The target is a thioredoxin-dependent peroxiredoxin from an Acholeplasmataceae bacterium, one of a family of enzymes that reduce peroxides through a reactive cysteine. The site poses a mixed chemical problem. An exposed aromatic residue, Phe110, invites greasy contact, yet it sits on a strand among lysines, with an arginine nearby. To one side lies a loop and helix start rich in small and polar residues; to the other, a second loop offers a proline, an asparagine and exposed backbone. A binder must cover the phenylalanine while answering the positive charge and polar groups around it.

The binder is a 72-residue helical miniprotein. Its structures and the outcomes below are all computed: they are predicted changes in binding, not measurements.

Target sequence: MLKIGDKVQDFKLFDYSGNIHTLSEYLGKKIVIYFYPKDNTPGCTRQACDFRDNFHEIKRLNVVLFGISADGAKSHERFSNKFNLPFTLLSDEDNKVATYFGAYGDKKVFGKKTVGIIRSTYIIDEKGIIEQIWHPANASKNVLEVVNYLNK

Starting binder sequence: QKKLSPEQLEILYDLIENGENDLINPPKEDIQELKQQPLDVIYQAFRDYFKEHGTDEELEEMFEAFKKWRLQ

Backbone model:
Amino acid sequence: MLKIGDKVQDFKLFDYSGNIHTLSEYLGKKIVIYFYPKDNTPGCTRQACDFRDNFHEIKRLNVVLFGISADGAKSHERFSNKFNLPFTLLSDEDNKVATYFGAYGDKKVFGKKTVGIIRSTYIIDEKGIIEQIWHPANASKNVLEVVNYLNK
Amino acid sequence: QKKLSPEQLEILYDLIENGENDLINPPKEDIQELKQQPLDVIYQAFRDYFKEHGTDEELEEMFEAFKKWRLQ
Repeated sequence: MLKIGDKVQDFKLFDYSGNIHTLSEYLGKKIVIYFYPKDNTPGCTRQACDFRDNFHEIKRLNVVLFGISADGAKSHERFSNKFNLPFTLLSDEDNKVATYFGAYGDKKVFGKKTVGIIRSTYIIDEKGIIEQIWHPANASKNVLEVVNYLNK
Repeated sequence: QKKLSPEQLEILYDLIENGENDLINPPKEDIQELKQQPLDVIYQAFRDYFKEHGTDEELEEMFEAFKKWRLQ
């Protein structure tokens, strides 16, 4: 489970075009990574569209943005094209990266214990160190929280 | 036939997706209003969600859990 001040161990994931993205290649910039449960669900769509609508500001602040879910390339491509998402979606099909961050684990739905993705957002500084975490993240509020944080 | 409002759908689906968490869940008043909706209206929202995002087994399991949960 990552916490503020931890250095993120390097990892690589594929985008839907088959390109590999390795965390270390983005060092020198702040990196926002958000984990979301599943493409094309209401909360996930709202959060993604809010990031899209604020992407110009995020780019102006020299910040790299990734959305990560366990969905495959075909699902990510459809989701990205449907909502015109200008940022990269990465596939974590075995939930290994999510588990390493702490974004996969026990949760309670209507009183029933289950296991799955916990919507979470991480800000990683230019040296690869966690500087902010929302765990869990609120789908309707988190993008403004991120943008406000980045503008401090 | 009556439907959940867009706001009530967002609340319901957020609970399904994220579970219960006091830090991110909506106000208790909004949750209580959702709980008061007719079960057939709520069931249709569950069917719509799991048609896109799950299985019939998950639908039935989650709706049974919801029915129990709303009485608490």

In the starting model, binder residues Leu15, Ile16, Phe46, Met62, Phe66 and Trp69 cover target Phe110. Around them, binder Glu10, Glu17 and Glu61 form salt bridges with target Arg46, Arg119 and Lys112. Binder Asn21 and Ile24 rest against target Pro136.

## Asp22 on helix 2

The mutant carries one replacement, D22Q. Its likely effect is that binding gets weaker, so the best design so far remains the starting one. Asp22 has no steady contact with the target, and neither does Gln22. The replacement removes a negative charge but keeps a polar side chain; the contacts do not explain the predicted loss.

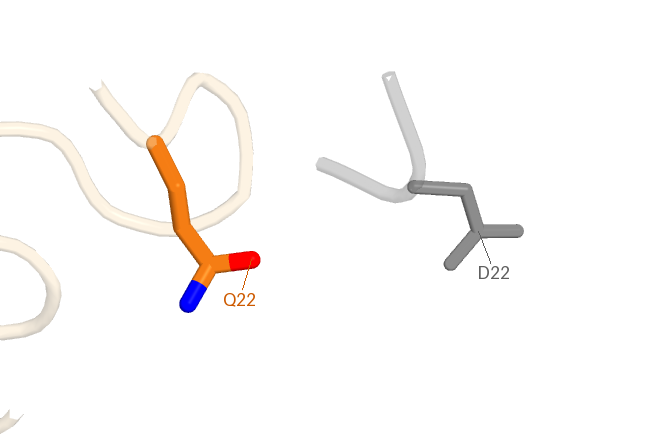
Close-up of D22Q, with the old side chain in gray and the new one in orange; the old binder is laid onto the new pose, and no target residue (blue) is close enough to be drawn. In every panel, a dashed line is a polar contact in that particular model; the text goes by what most predictions agree on, which may be fewer bonds.

## Ser5, Asn18 and Glu20

This mutant combines S5T in a loop, N18D on helix 1 and E20D on helix 2. Once they are introduced, the binder becomes, by prediction, a far tighter binder, and all three are carried forward. Residue 5 touches nothing before or after. Asn18 only grazes target Pro37, Lys107 and Arg119, whereas Asp18 forms a salt bridge with Arg119. Asp20 keeps the hydrogen bonds of Glu20, backbone to backbone with Lys108 and from its side chain to the backbone of Phe110 and Gly111, and adds packing on Lys108, Val109 and Phe110. The new charge pairing at Arg119 probably helps, but the three effects cannot be separated.

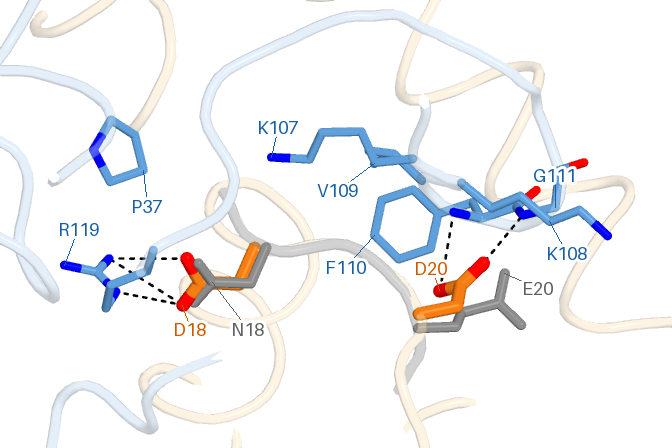
Close-up of N18D and E20D, with target residues Pro37, Lys107, Lys108, Val109, Phe110, Gly111 and Arg119.

## Leu15 on helix 1

Here the replacement is L15I. With it, the binder is expected to bind the target about as tightly as before, and the best design so far is kept. Leu15 packs on target Phe110, and Ile15 does the same. The two side chains are equally greasy and equal in size, which plausibly explains the tie, even though binder Asn21 loses its contact with Pro136.

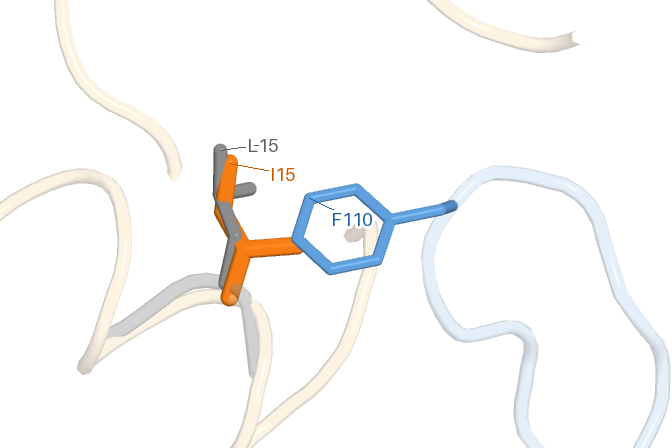
Close-up of L15I beside target residue Phe110.

## Glu10, Phe46 and Glu61

Three replacements in the binder, E10I on helix 1, F46Y on helix 4 and E61R on helix 5, are together predicted to weaken binding to the target severely. None is kept. Glu10 makes a salt bridge with target Arg46 and a hydrogen bond to Ser140; Ile10 merely brushes Arg46. Tyr46 still packs on Phe110, as Phe46 does. Glu61 pairs with target Lys112, but Arg61 finds no steady partner. Losing two acids opposite basic residues is a likely cause, though the shares are unknown.

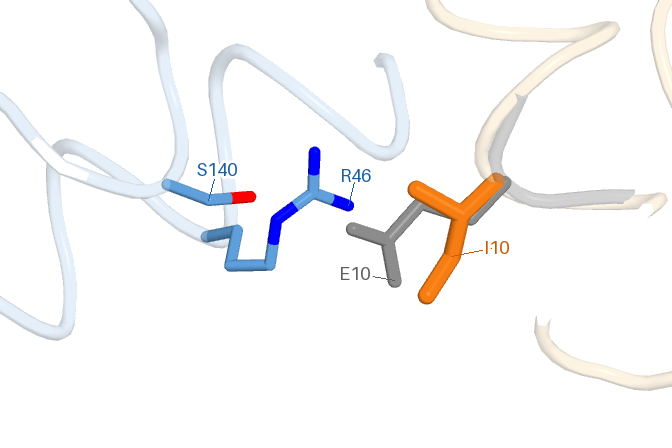
Close-up of E10I, with target residues Arg46 and Ser140.

## Ile24 on helix 2

The mutant carries I24H alone. The likely effect is that binding gets weaker, and Ile24 stays. Ile24 packs on target Pro136 and Asn138, while His24 makes only slight contact with Asn138 and Ala139. A more polar ring probably suits the proline less well than a greasy side chain does.

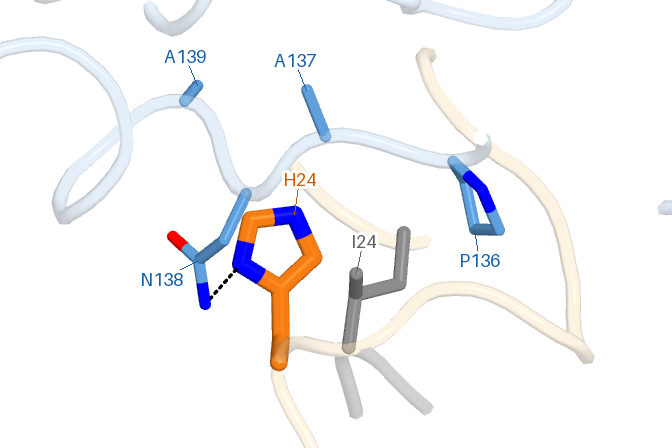
Close-up of I24H, with target residues Pro136, Ala137, Asn138 and Ala139.

## Glu17, Leu23 and Phe66

E17D on helix 1, L23I on helix 2 and F66I on helix 5 are made together. Once they are introduced, the binder becomes a weaker one in the model, and the set is dropped. Glu17 is a hub: its side chain bonds to Thr41, to the backbone of Gly43 and Cys44, and to Arg119 through a salt bridge, while its own backbone bonds to Lys107. Asp17 keeps the bonds to Thr41 and Lys107 but loses the others, perhaps because it is shorter. Ile23 still packs on Pro136, as Leu23 does; Ile66 loses the contact of Phe66 with Phe110. The blame cannot be divided.

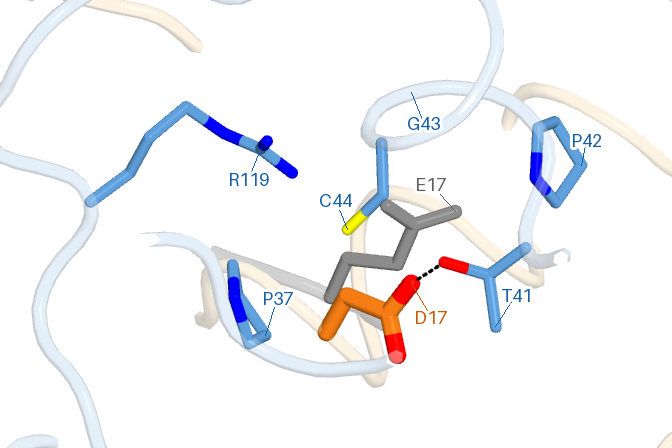
Close-up of E17D, with target residues Pro37, Thr41, Pro42, Gly43, Cys44 and Arg119.

## Ile16, Glu17 and Trp69

This mutant joins I16V and E17Q on helix 1 with W69G on helix 5. With these replacements, the binder is predicted to bind the target far less tightly, and the best design so far is unchanged. Ile16 and Trp69 both pack on target Phe110, and Glu17 is the polar hub just described. The mutant's modelled placement is too uncertain for its new contacts to be read. Glycine has no side chain to cover an aromatic ring and glutamine has no charge to offer Arg119, so either may contribute.

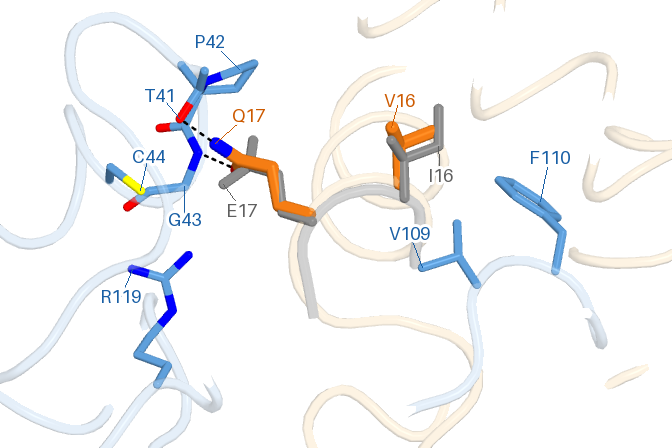
Close-up of I16V and E17Q, with target residues Thr41, Pro42, Gly43, Cys44, Val109, Phe110 and Arg119.

## Ile16, Gly19 and Ile24

I16M on helix 1, G19V in the loop after it and I24K on helix 2, taken together, are expected to weaken binding to the target drastically. All three are discarded. Ile16 covers Phe110, Gly19 passes close to Lys107, Lys108 and Val109 with little real contact, and Ile24 packs on Pro136 and Asn138. Again the model gives no trustworthy placement. Valine's added bulk in a tight spot is one possible reason, but nothing here isolates it.

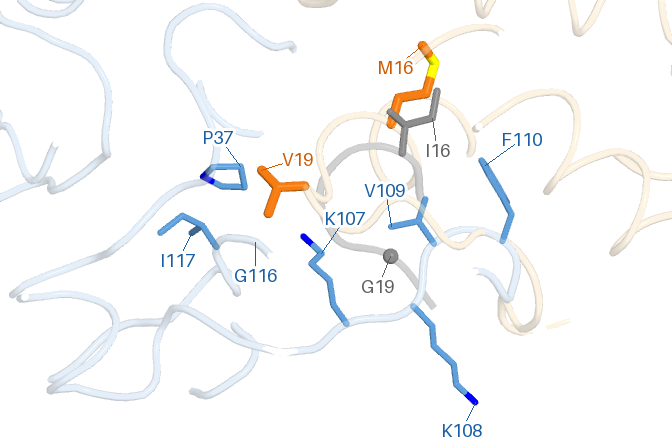
Close-up of I16M and G19V, the mutant laid onto the earlier design's pose, with target residues Pro37, Lys107, Lys108, Val109, Phe110, Gly116 and Ile117.

## Pro26 in the loop after helix 2

The single replacement is P26Y. Its likely effect is that binding gets stronger, and Tyr26 joins the best design so far. Neither Pro26 nor Tyr26 has a steady contact with the target, and binder Leu23 and Ile24 even lose packing on Pro136 and Asn138. The contacts therefore leave the predicted gain unexplained.

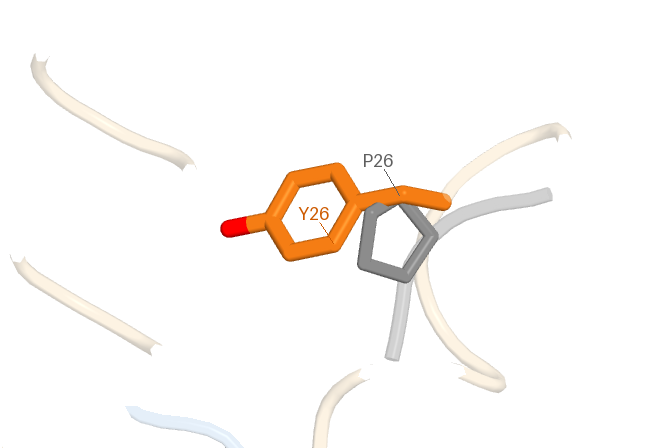
Close-up of P26Y, where no target residue is close enough to be drawn.

## Glu17 on helix 1

E17R is tested alone. Once it is introduced, the binder becomes a weaker binder by prediction, and Glu17 is retained. Arg17 packs on target Pro37 and Lys38, and its backbone still bonds to Lys107, but the side chain's bonds to Thr41, Gly43 and Cys44 and its salt bridge with Arg119 are gone. Binder Asp18 also loses its packing on Arg119. Placing a positive charge where the target is already basic is the probable fault.

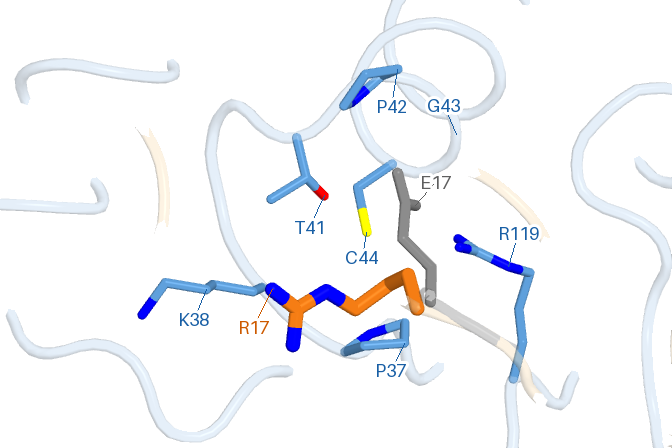
Close-up of E17R, with target residues Pro37, Lys38, Thr41, Pro42, Gly43, Cys44 and Arg119.

## Asp18, Glu61 and Phe66

The mutant combines D18T on helix 1 with E61H and F66K on helix 5. With them, the binder is modelled to bind the target far less tightly, and none is adopted. Asp18 pairs with Arg119, Glu61 pairs with Lys112, and Phe66 packs on Phe110. No reliable pose shows what replaces these contacts. Two acids and an aromatic ring are given up at once, a plausible but undivided explanation.

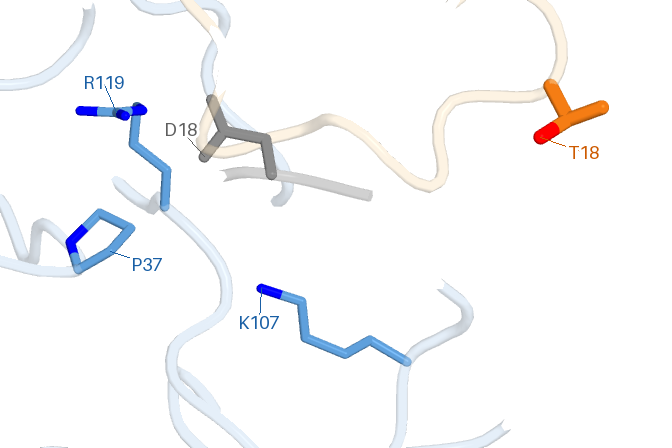
Close-up of D18T, the mutant laid onto the earlier design's pose, with target residues Pro37, Lys107 and Arg119.

## His53, Gly54 and Ala65

Replacements H53K and G54V in the loop before helix 5, together with A65E on that helix, are predicted to weaken binding to the target markedly. The best design so far stands. Lys53 still packs on Asn40 and Thr41, but the backbone hydrogen bond from residue 53 to Lys38 disappears. Gly54 lies near Lys38; Val54 has no steady contact. Glu65 actually gains a salt bridge with Lys112, so an added charge pair does not rescue the mutant. A lysine near Lys38 may be unwelcome, though G54V could matter as much.

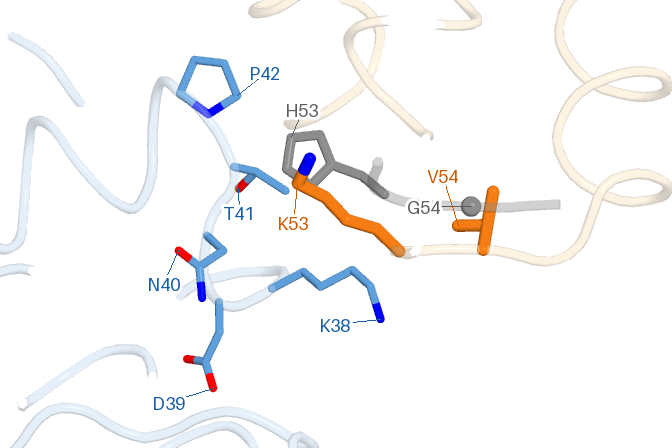
Close-up of H53K and G54V, with target residues Lys38, Asp39, Asn40, Thr41 and Pro42.

## Asp14, Ala65 and Trp69

This mutant carries D14E on helix 1, with A65W and W69Y on helix 5. The likely effect is that binding gets much weaker, and the set is rejected. Asp14 has no steady contact at this stage, Ala65 packs on Lys112, and Trp69 packs on Phe110. The mutant's pose is not dependable, so its contacts say little. Tryptophan is far bulkier than alanine and may crowd the interface, but the other two replacements are not excluded.

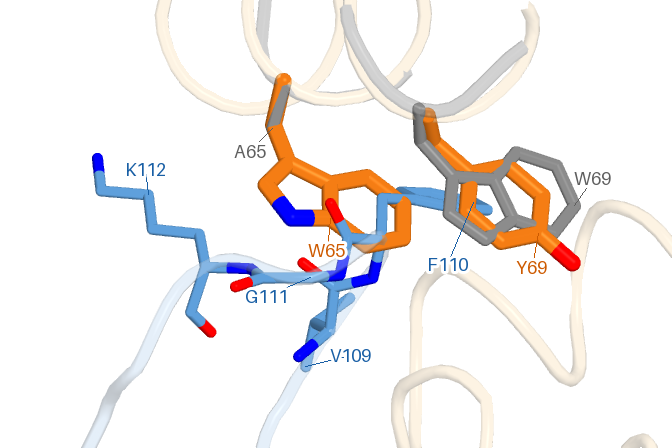
Close-up of A65W and W69Y, the mutant laid onto the earlier design's pose, with target residues Val109, Phe110, Gly111 and Lys112.

## Asp20 on helix 2

The mutant has one replacement, D20P. Once it is introduced, the binder becomes a far weaker binder in the prediction, and Asp20 stays. Asp20 bonds backbone to backbone with Lys108, and its side chain bonds to the backbone of Phe110 and Gly111. Pro20 retains only packing on Lys108. Proline's side chain cannot form hydrogen bonds, which probably accounts for part of the loss.

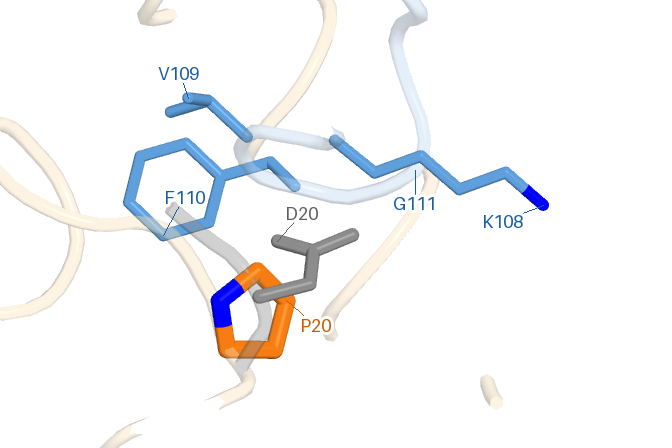
Close-up of D20P, with target residues Lys108, Val109, Phe110 and Gly111.

## Asn21, Asp22 and Ala65

N21E and D22Q on helix 2 are combined with A65S on helix 5. With them, the binder appears, in the model, to bind the target more tightly, and all three are carried forward. Glu21 packs on Pro136, which Asn21 only grazes. Gln22, without a partner when tried alone in the starting design, now bonds through its side chain to Asn138 and to the backbone of Ala137. Ser65 touches Lys112 more lightly than Ala65. Elsewhere, binder Asp14 gains a hydrogen bond to Asn138, and Asn25 packs on it. A polar amide plausibly suits this polar loop, but the gain belongs to the set.

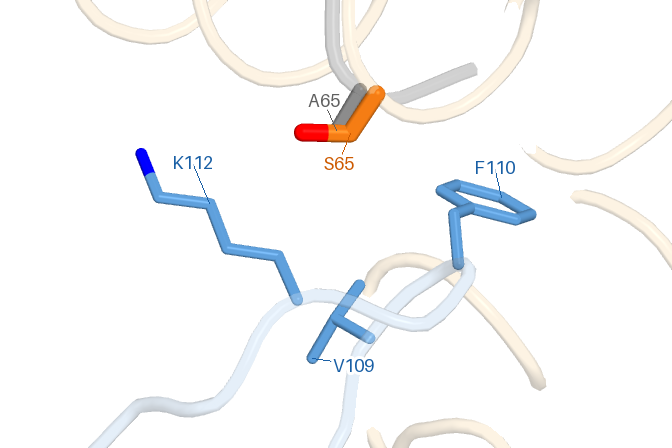
Close-up of A65S, with target residues Val109, Phe110 and Lys112.

## Ile42, Tyr43 and Leu59

Three replacements in the binder, I42V and Y43R on helix 4 and L59M on helix 5, are expected to leave binding to the target about as it is. They are not carried forward. None of these positions has a steady contact with the target before or after, which fits the lack of a predicted effect.

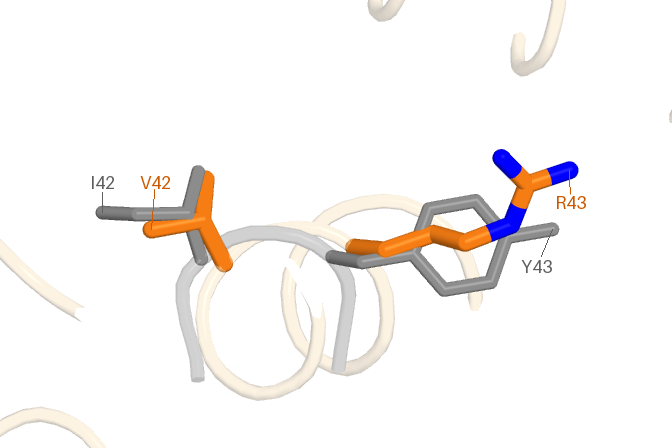
Close-up of I42V and Y43R, where no target residue is close enough to be drawn.

## The final design

The best design overall is the one reached with N21E, D22Q and A65S, which also carries S5T, N18D, E20D and P26Y. It is predicted to bind far more tightly than the starting binder, with a confidently modelled interface.

Final binder sequence: QKKLTPEQLEILYDLIEDGDEQLINYPKEDIQELKQQPLDVIYQAFRDYFKEHGTDEELEEMFESFKKWRLQ

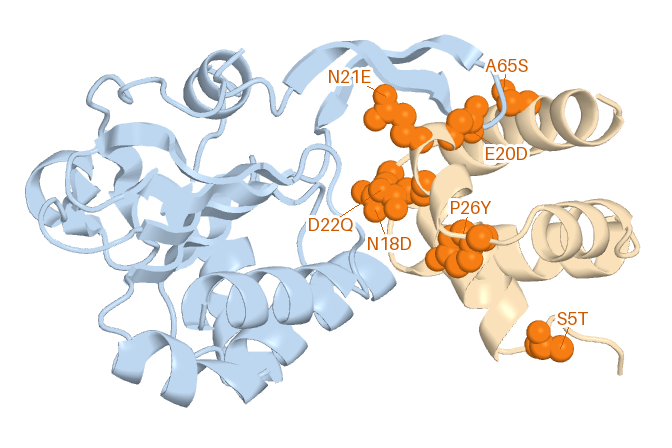
The whole final complex, with the target in pale blue, the binder in pale orange, and the side chains that differ from the start as orange spheres.

## What this target wants from a binder

The predictions favor a greasy, largely aromatic cover over target Phe110, supplied by binder positions 12, 15, 16, 46, 62, 66 and 69. Leucine and isoleucine serve equally at 15. Losing the aromatic ring at 66, or trading Trp69 for glycine or tyrosine, occurs only in weaker mutants, but always alongside other replacements.

Around that cover, the predictions favor acids facing the target's basic residues. Glutamate at 17 is the best supported: arginine alone weakens predicted binding, and aspartate and glutamine appear only in weaker sets. Aspartate at 20 is also well supported against proline, though its advantage over glutamate comes from a combined gain. Aspartate at 18, facing Arg119, and glutamates at 10 and 61, facing Arg46 and Lys112, look valuable but are never isolated.

Near Pro136 and Asn138, the final design uses Glu21, Gln22 and Asn25. Gln22 depends on context, since it is unfavorable alone in the starting design and part of a gain later. Histidine at 24 is best avoided, at least in the earlier background where it was tried. At 65, small residues accompany the better predictions, while glutamate and tryptophan appear only in much weaker sets. Tyr26 helps for reasons the contacts do not show, a reminder that an interface map is not a complete account of predicted binding.